# Substitutions in a minibinder against a Schaalia DUF2505 protein

A lone histidine stood among the mostly hydrophobic side chains of this site, with a ring able both to stack and to form hydrogen bonds. The target was a DUF2505 domain-containing protein from Schaalia, possibly a single domain of it, and the binder was an 84-residue helical minibinder.

Target sequence: MRFEHTITYPAPLETVAAMLTDVEYTKGRFAAARVNAKVEAAPANPSSIIARIPLDASLLPEPANRFVPADTVITLTETWEPLSGSTLSGTAVGDFPGLPIRMTSQSQCIEENGVTQRTITGELTVSIPFMGGRIEQMIEGHLGSLVRQEEEFAAHWLTSSE

Starting binder: QEISFEDMLEVALKEIENDEDAEELKEEMEEFLKWFGLARLILSLASSISFDPDEDELEEDLEEVEGGFEDYFEEIIEDYLRRQ

Predicted structure:
């Protein structure tokens, strides 16, 4: 399933690029969403930010607890390219060990009149017989909610960091 | 409380466990339980990483998925019975 979302940031592109590559922004974003994530910049590439999210044991009811270890960790990796002229580009990859999920996305940020618009396009695949397509649609609804929350948090970050 | 769909599946698996003629059905039901469990886990994860989780929405989605898997389970059982 393909998806597309947009975020509007109330700041110039250079300011948004600094925010999106700041590991403290990503820590704050997950903390504001009450997601238990361990966030770090990748050792080899500080513009690559890794979020590690352990599975909540309460999410492993029967029969799922037979097929997925309770100590499973989801990894979300966001990688930003150096700012090039008037554009900022990035990619995101989700790693879901033991789950039949594939999720990737790409972002392009452009500035107009001191405001930055990010377009996120990607692909979500749930490889479950009969219900996979319906589950993809249900997840896509949650992705929309995630995007709106990030937009709100980013606006707060950009206006509060002065 | 009514017996849950999950409880019915476990009872059915135990009933056929000692039946050599039901080995193919047992394999299909174990595969079914895997997919049903993974579907429920995936929806719960999607809700938990949403910045605005809605417990009523999650419950509705889980019920819809359960209904789809109930239909799938009935097809498995009907196909097995036709071969008998």
């Amino acid at each position: 399933m393909r998806f597309e979302h947009t975020i509007t940031y109330p700041a110039p592109l250079e300011t948004v690029a600094a925010m999106l590559t700041d590991v403290e922004y990503t820590k704050g974003r997950f903390a504001a969403a009450r997601v238990n994530a361990k966030v770090e910049a990748a050792p080899a590439n500080p513009s690559s930010i890794i979020a590690r999210i352990p599975l909540d044991a309460s999410l492993l009811p029967e029969p799922a607890n037979r097929f997925v270890p309770a100590d499973t960790v989801i990894t979300l990796t966001e990688t930003w390219e150096p700012l090039s002229g008037s554009t900022l580009s990035g990619t995101a990859v989700g790693d879901f060990p033991g789950l039949p999920i594939r999720m990737t996305s790409q972002s392009q940020c452009i500035e107009e009149n001191g405001v930055t618009q990010r377009t996120i396009t990607g692909e979500l695949t749930v490889s479950i017989p009969f219900m996979g397509g319906r589950i993809e649609q249900m997840i896509e609804g949650h992705l929309g909610s995630l995007v709106r929350q990030e937009e709100e948090f980013a606006a707060h970050w950009l206006t509060s960091s002065e | 409380q009514e017996i849950s769909f999950e409880d019915m599946l476990e009872v059915a698996l135990k009933e056929i466990e000692n039946d050599e003629d039901a080995e193919e059905l047992k394999e299909e039901m174990e595969e079914f339980l895997k997919w049903f469990g993974l579907a429920r886990l995936i929806l719960s994860l999607a809700s938990s990483i949403s910045f605005d989780p809605d417990e009523d929405e999650l419950e509705e989605d889980l019920e819809e998925v359960e209904g789809g898997f109930e239909d799938y389970f009935e097809e498995i059982i009907e196909d097995y019975l036709r071969r008998q």

All structures and binding outcomes were computed with a model, and none was measured. Each variant was compared with the parent sequence, the best design up to that point. Substitutions always refer to the binder, which initially met the target mainly through helices 2 and 3 and the loop between them.

## 1. I42→K

What I42→K did to predicted binding was reduce it sharply. In the parent, this helix 2 isoleucine rested against the target's P100, I101 and I139, whereas the variant could not be placed reliably on the target. Burying a charge among nonpolar side chains is costly, which probably explains the loss. I42 was retained.

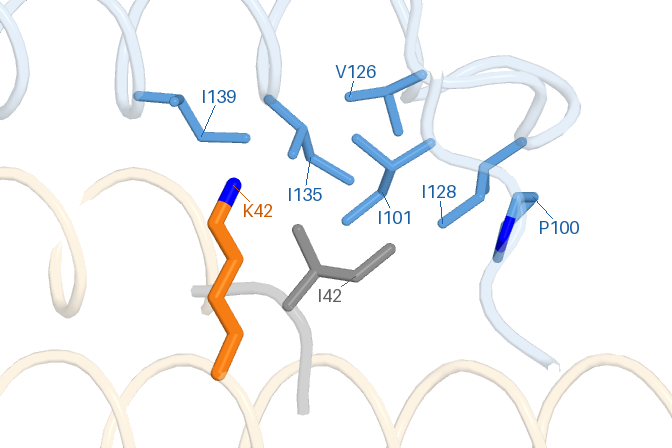
I42→K laid onto the parent's pose near target P100, I101 and I139, with the old side chain gray, the new one orange and target residues blue. Each close-up shows one of several predicted models, with close polar atoms joined by dashes; a bond that most other predictions lack is treated as absent in the text.

## 2. G37→K, A39→W, F51→W and V65→I

Summary for these substitutions: a large predicted setback. In helix 2, the binder's G37 had grazed target P63 and A64, and its A39 had grazed I128 and I135. Loop residue F51 had met target Q149, and V65 in helix 3 had met M131 and M138. The variant had no dependable bound structure. Every replacement was larger, so crowding was plausible, though none could be singled out. The set was dropped.

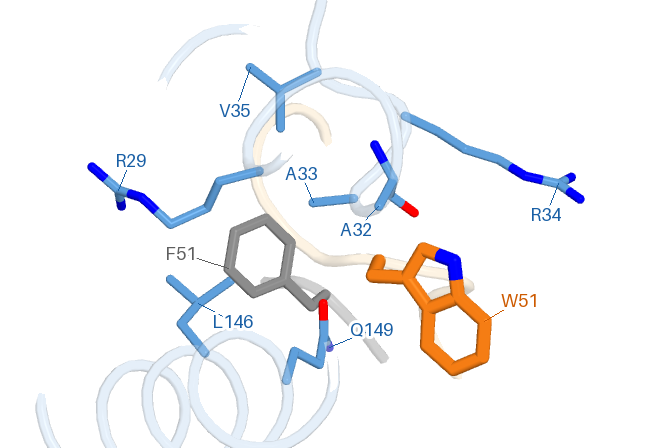
F51→W with target R34, V35, L146 and Q149.

## 3. E6→T

All told, the E6→T variant was predicted to bind much like the parent. The helix 1 glutamate had only brushed target E62 and P63, and threonine settled against P63. This small contact at the rim apparently added little, and E6 stayed.

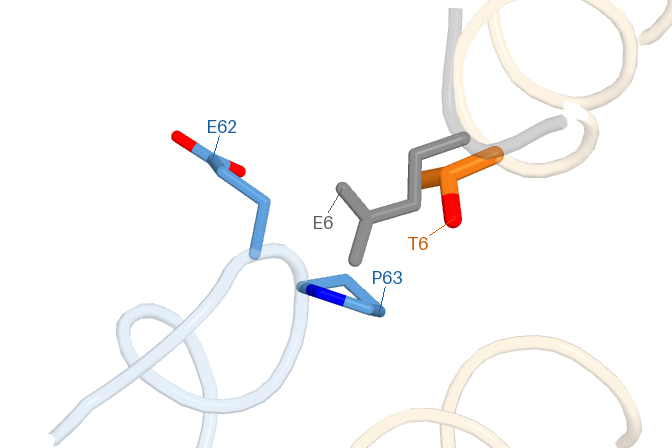
E6→T beside target E62 and P63.

## 4. L38→H, D52→T, E64→F and F69→V

These substitutions greatly reduced predicted binding. The binder's L38 in helix 2 had covered target P100, while loop residue D52 had no stable partner. In helix 3, E64 had touched target M138 and formed a salt bridge with R134, and F69 had leaned on M131.

No trustworthy complex emerged, and the variant was discarded. A more polar residue at 38, a missing charge at 64 or a smaller side chain at 69 could each have contributed.

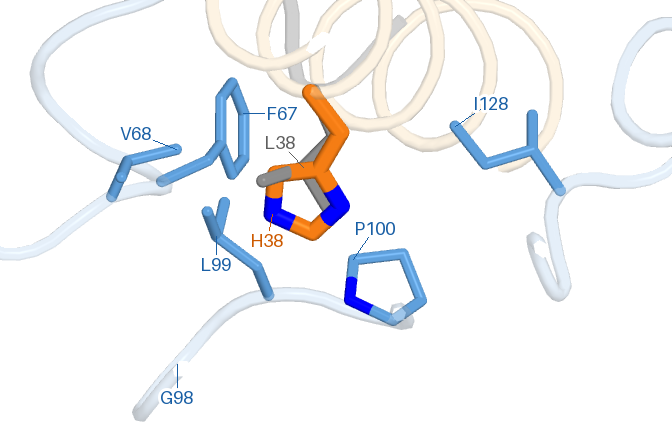
L38→H among target F67, V68, L99 and P100.

## 5. L41→M

Summary for L41→M: a neutral change in predicted binding. This helix 2 leucine lay against target L59, L60, A64, V68 and L99. Methionine kept L60, V68 and L99 but lost the others, suggesting that a flexible hydrophobic side chain could fill the patch adequately. The parent kept leucine.

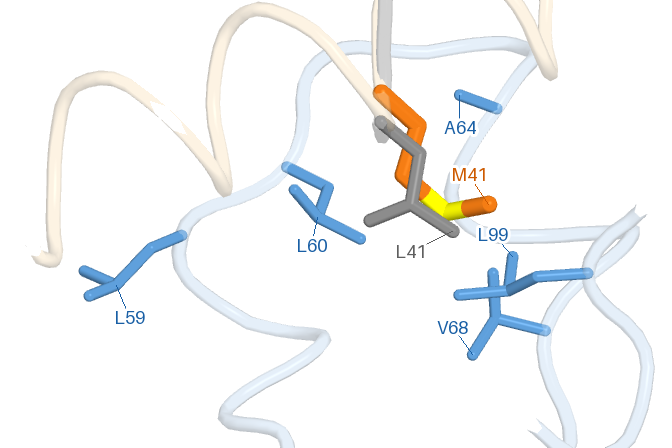
L41→M with target L59, L60, A64, V68 and L99.

## 6. D61→L

All told, the D61→L variant was predicted to bind far more weakly. Both side chains touched target M138 from helix 3, so the contacts did not explain the drop. The aspartate may have offered a polar partner to the target's nearby H142, which leucine could not do. D61 was retained.

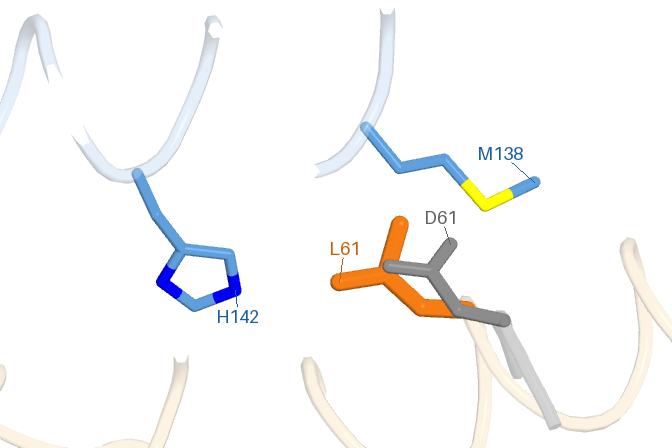
D61→L near target M138 and H142.

## 7. I3→K

What I3→K did to predicted binding was essentially nothing. Neither side chain at this position near the binder's N-terminus made lasting contact with the target. Elsewhere, binder L41 lost touch with target V68 at no evident cost. The substitution was not kept.

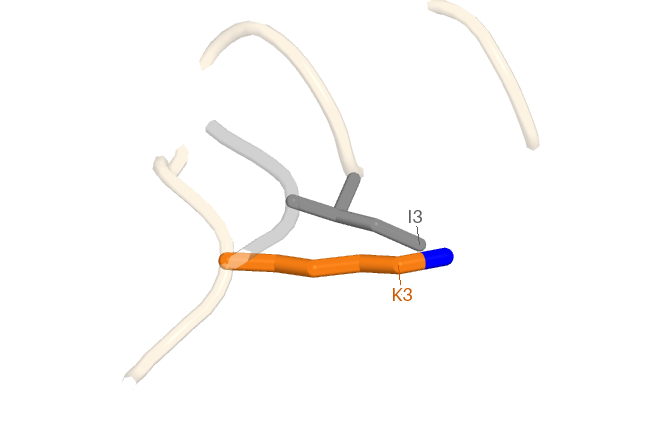
I3→K, with no target residue close enough to draw.

## 8. E6→K

Summary for E6→K: no appreciable change in the prediction. Lysine lay against target E62, where glutamate had only skimmed E62 and P63. Opposite charges might have been expected to help, but no salt bridge appeared. As with threonine, this helix 1 position seemed too peripheral to matter, and the parent was unchanged.

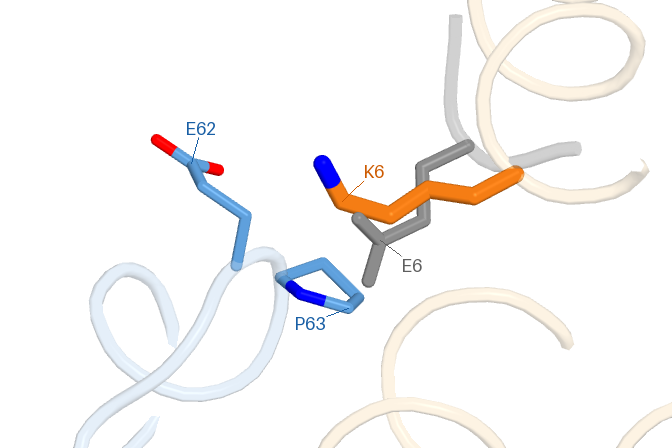
E6→K beside target E62 and P63.

## 9. L43→M, I49→Q, F51→H and D61→L

All told, this variant was expected to bind much more weakly. The binder's L43 in helix 2 and D61 in helix 3 had both touched target M138. Its I49, late in helix 2, had grazed target V35 and L146, and its F51 had met Q149. The variant's placement was too uncertain to read contacts from. D61→L had been very damaging alone and might have accounted for the result, leaving the others unresolved. None was kept.

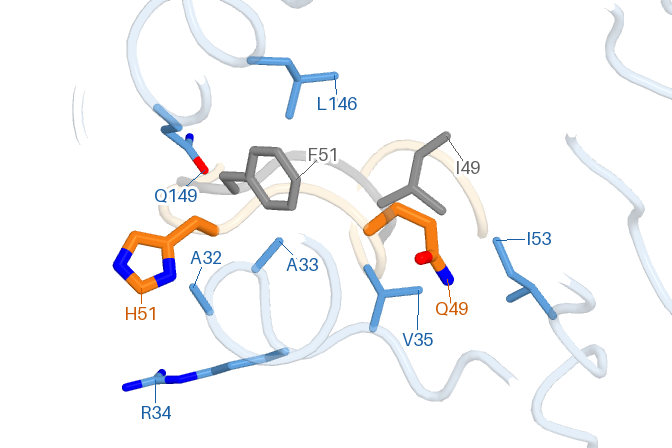
F51→H and I49→Q near target V35, L146 and Q149.

## 10. K34→V

K34→V left predicted binding about where it was. The helix 2 lysine had rested on target F67, and valine touched both F67 and P63. The binder's L43 and V65 also reached target I135, and its F69 reached I128. These extra contacts brought no clear gain, and the lysine's charge appeared dispensable. K34 nevertheless stayed in the parent.

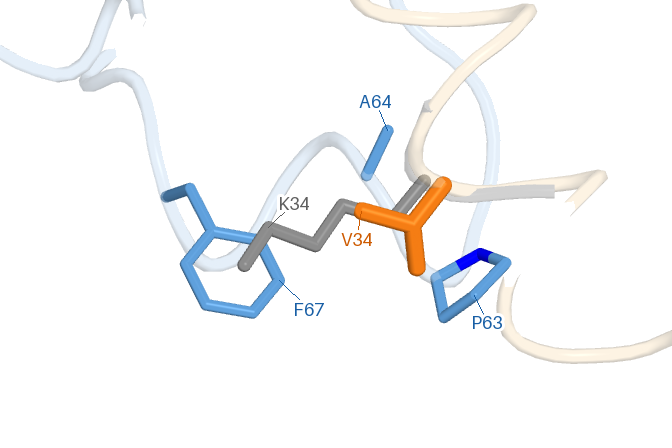
K34→V with target P63, A64 and F67.

## 11. I42→H, S44→I, S50→I and F51→Q

Summary for this group: a predicted setback. In helix 2, histidine at 42 kept the isoleucine's target partners and added L99, while isoleucine at 44 met target L59 and P61, where serine had only grazed L59. In the loop, isoleucine at 50 lay against target H142, which serine had brushed along with S145. Glutamine at 51 replaced packing against target Q149 with a backbone hydrogen bond.

Meanwhile, binder L41 lost target L59 and V68, and binder L45 lost I74. A polar ring at 42 may have unsettled the hydrophobic face, consistent with I42→K, but its effect was not isolated. The variant was dropped.

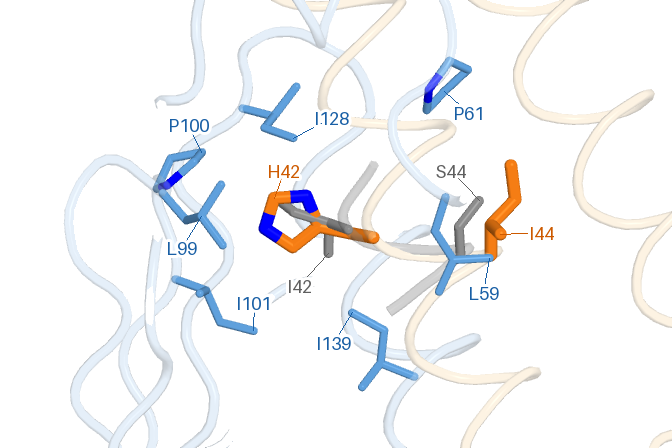
I42→H and S44→I with target L59, P61, L99, P100, I101 and I139.

## 12. D52→Y

All told, the D52→Y variant was predicted to bind more strongly. The loop aspartate had no steady partner, whereas tyrosine laid its ring against target H142.

Neighboring contacts shifted too. Binder F51 left target Q149, reached I139 and made a backbone hydrogen bond to H142, with its side chain also against H142, L143 and L146. Binder S50 hydrogen-bonded to the backbone of target A33. Binder I42 lost target I139, and binder A46 lost H142. The gain probably came from both the new aromatic contact and the reseated loop. This variant became the parent sequence.

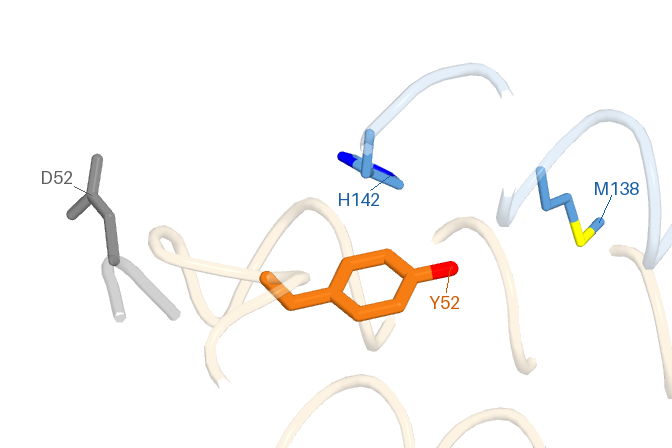
D52→Y near target M138 and H142, with the old binder laid onto the new pose.

## 13. W35→L, A39→V, F51→L and E57→D

What these substitutions did to predicted binding was reduce it. In helix 2, leucine at 35 held target I128 and P129 but lost the tryptophan's contact with P100, while valine at 39 firmed up light contacts with I128 and I135. Leucine at loop position 51 lost target I139 but kept H142, L143, L146 and the hydrogen bond. Aspartate at 57 in helix 3 met target H142, which glutamate had only grazed.

Binder I42 gained target I128 and binder L45 gained F96, but binder E64 no longer packed against R134. Shrinking the aromatic side chains may have outweighed the gains, although no substitution was tested alone. The D52→Y parent stood.

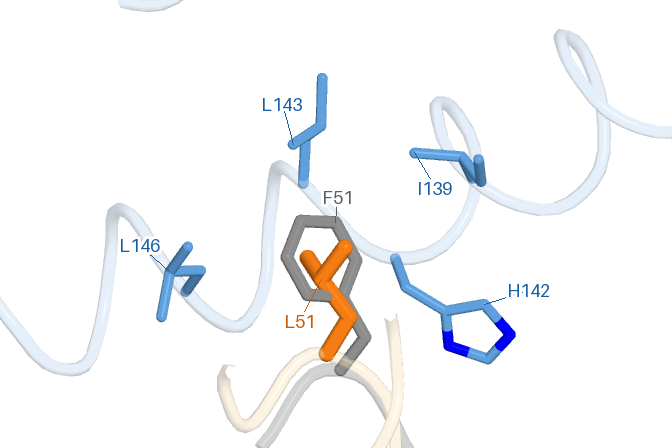
F51→L with target I139, H142, L143 and L146.

## 14. E57→L

Summary for E57→L: a neutral change in modelled binding. Leucine made fuller contact with target H142 from helix 3, but binder F51 lost both its packing and its hydrogen bond there. Elsewhere, binder E10 formed a salt bridge with target R66, binder R40 hydrogen-bonded to the backbone of target E62, and binder I42 reached target I128. Gains and losses may have cancelled, and E57 stayed.

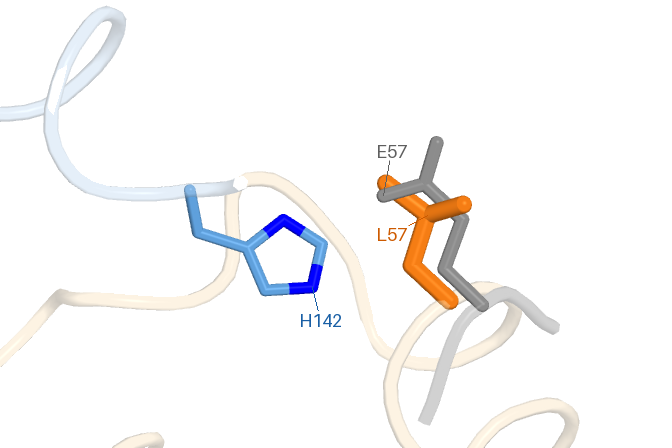
E57→L beside target H142.

## 15. G37→A, S47→A, I49→A and P53→E

All told, this variant was predicted to bind more strongly. In helix 2, alanine at 37 met target F67, where glycine had only skimmed P63 and A64. Position 47 had no stable target contact before or after. Alanine at 49 gave up the isoleucine's packing against target V35 and just brushed A33, V35 and L146. In the loop, glutamate at 53 hydrogen-bonded to target S145, whereas proline had no steady partner.

The new contacts could have helped, as could alanine's greater preference for helices over glycine and serine, but the credit could not be divided. All of these substitutions entered the parent sequence.

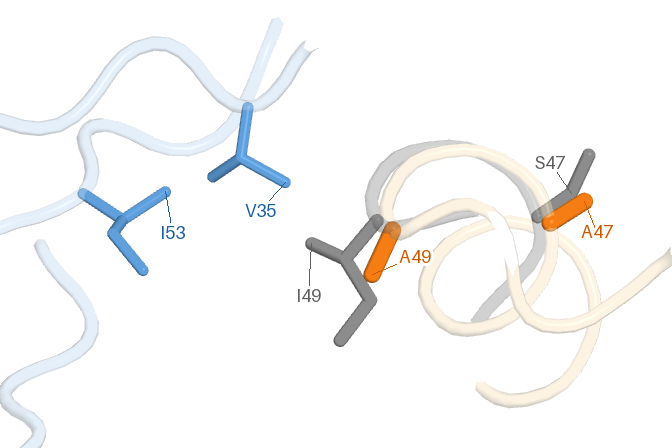
I49→A and S47→A with target V35 and I53.

## 16. Y80→W

Y80→W made essentially no difference to predicted binding. Late in helix 3, neither aromatic side chain had a lasting target contact, so the larger ring presumably had nothing to engage. Y80 was retained.

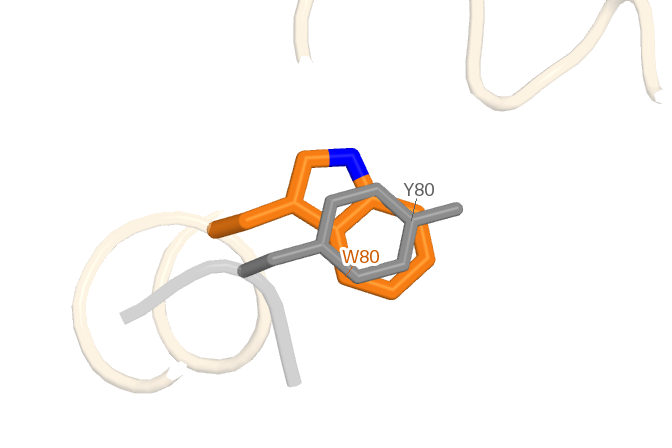
Y80→W, with no target residue close enough to draw.

## The best design

The best design came from variant 15 and carried G37→A, S47→A, I49→A, D52→Y and P53→E. It was predicted to bind far better than the starting design, with a confidently modelled interface in which binder D61 also hydrogen-bonded to target H142.

Final binder: QEISFEDMLEVALKEIENDEDAEELKEEMEEFLKWFALARLILSLAASASFYEDEDELEEDLEEVEGGFEDYFEEIIEDYLRRQ

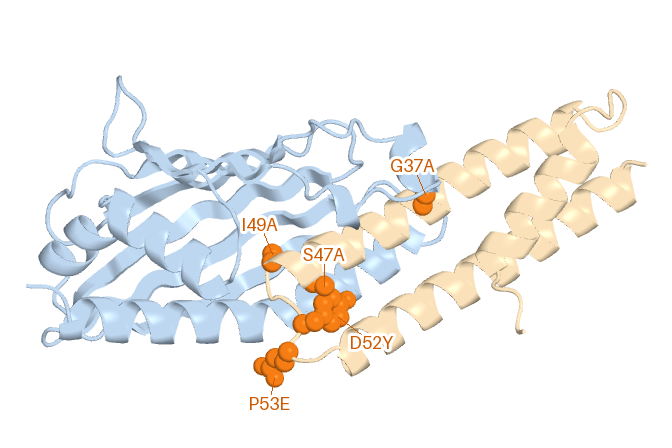
The whole final complex, with the target pale blue, the binder pale orange and side chains that differ from the start as orange spheres.

## What this target wants from a binder

The predictions favored a hydrophobic face on helix 2. Binder W35, L38 and I42 covered target P100 and its neighbors, while binder L41 and L45 filled the patch around target L59. Methionine was tolerated at 41. In helix 3, binder V65, F69 and Y72 covered target F130 and M131, and binder E64 paired with target R134.

Around target H142, the predictions favored both aromatic and polar partners: tyrosine at binder position 52, phenylalanine at 51 reaching the adjacent hydrophobic residues, and aspartate at 61. Alanines at 37, 47 and 49 and a glutamate at 53 facing target S145 were supported only as a group.

Single substitutions at binder positions 3, 6, 34, 57 and 80 offered little. The clearest changes to avoid were lysine at 42 and leucine at 61. On weaker evidence from combined substitutions, the predictions also disfavored adding bulk at 37 and 39 together, or shrinking the aromatic side chains at 35 and 51.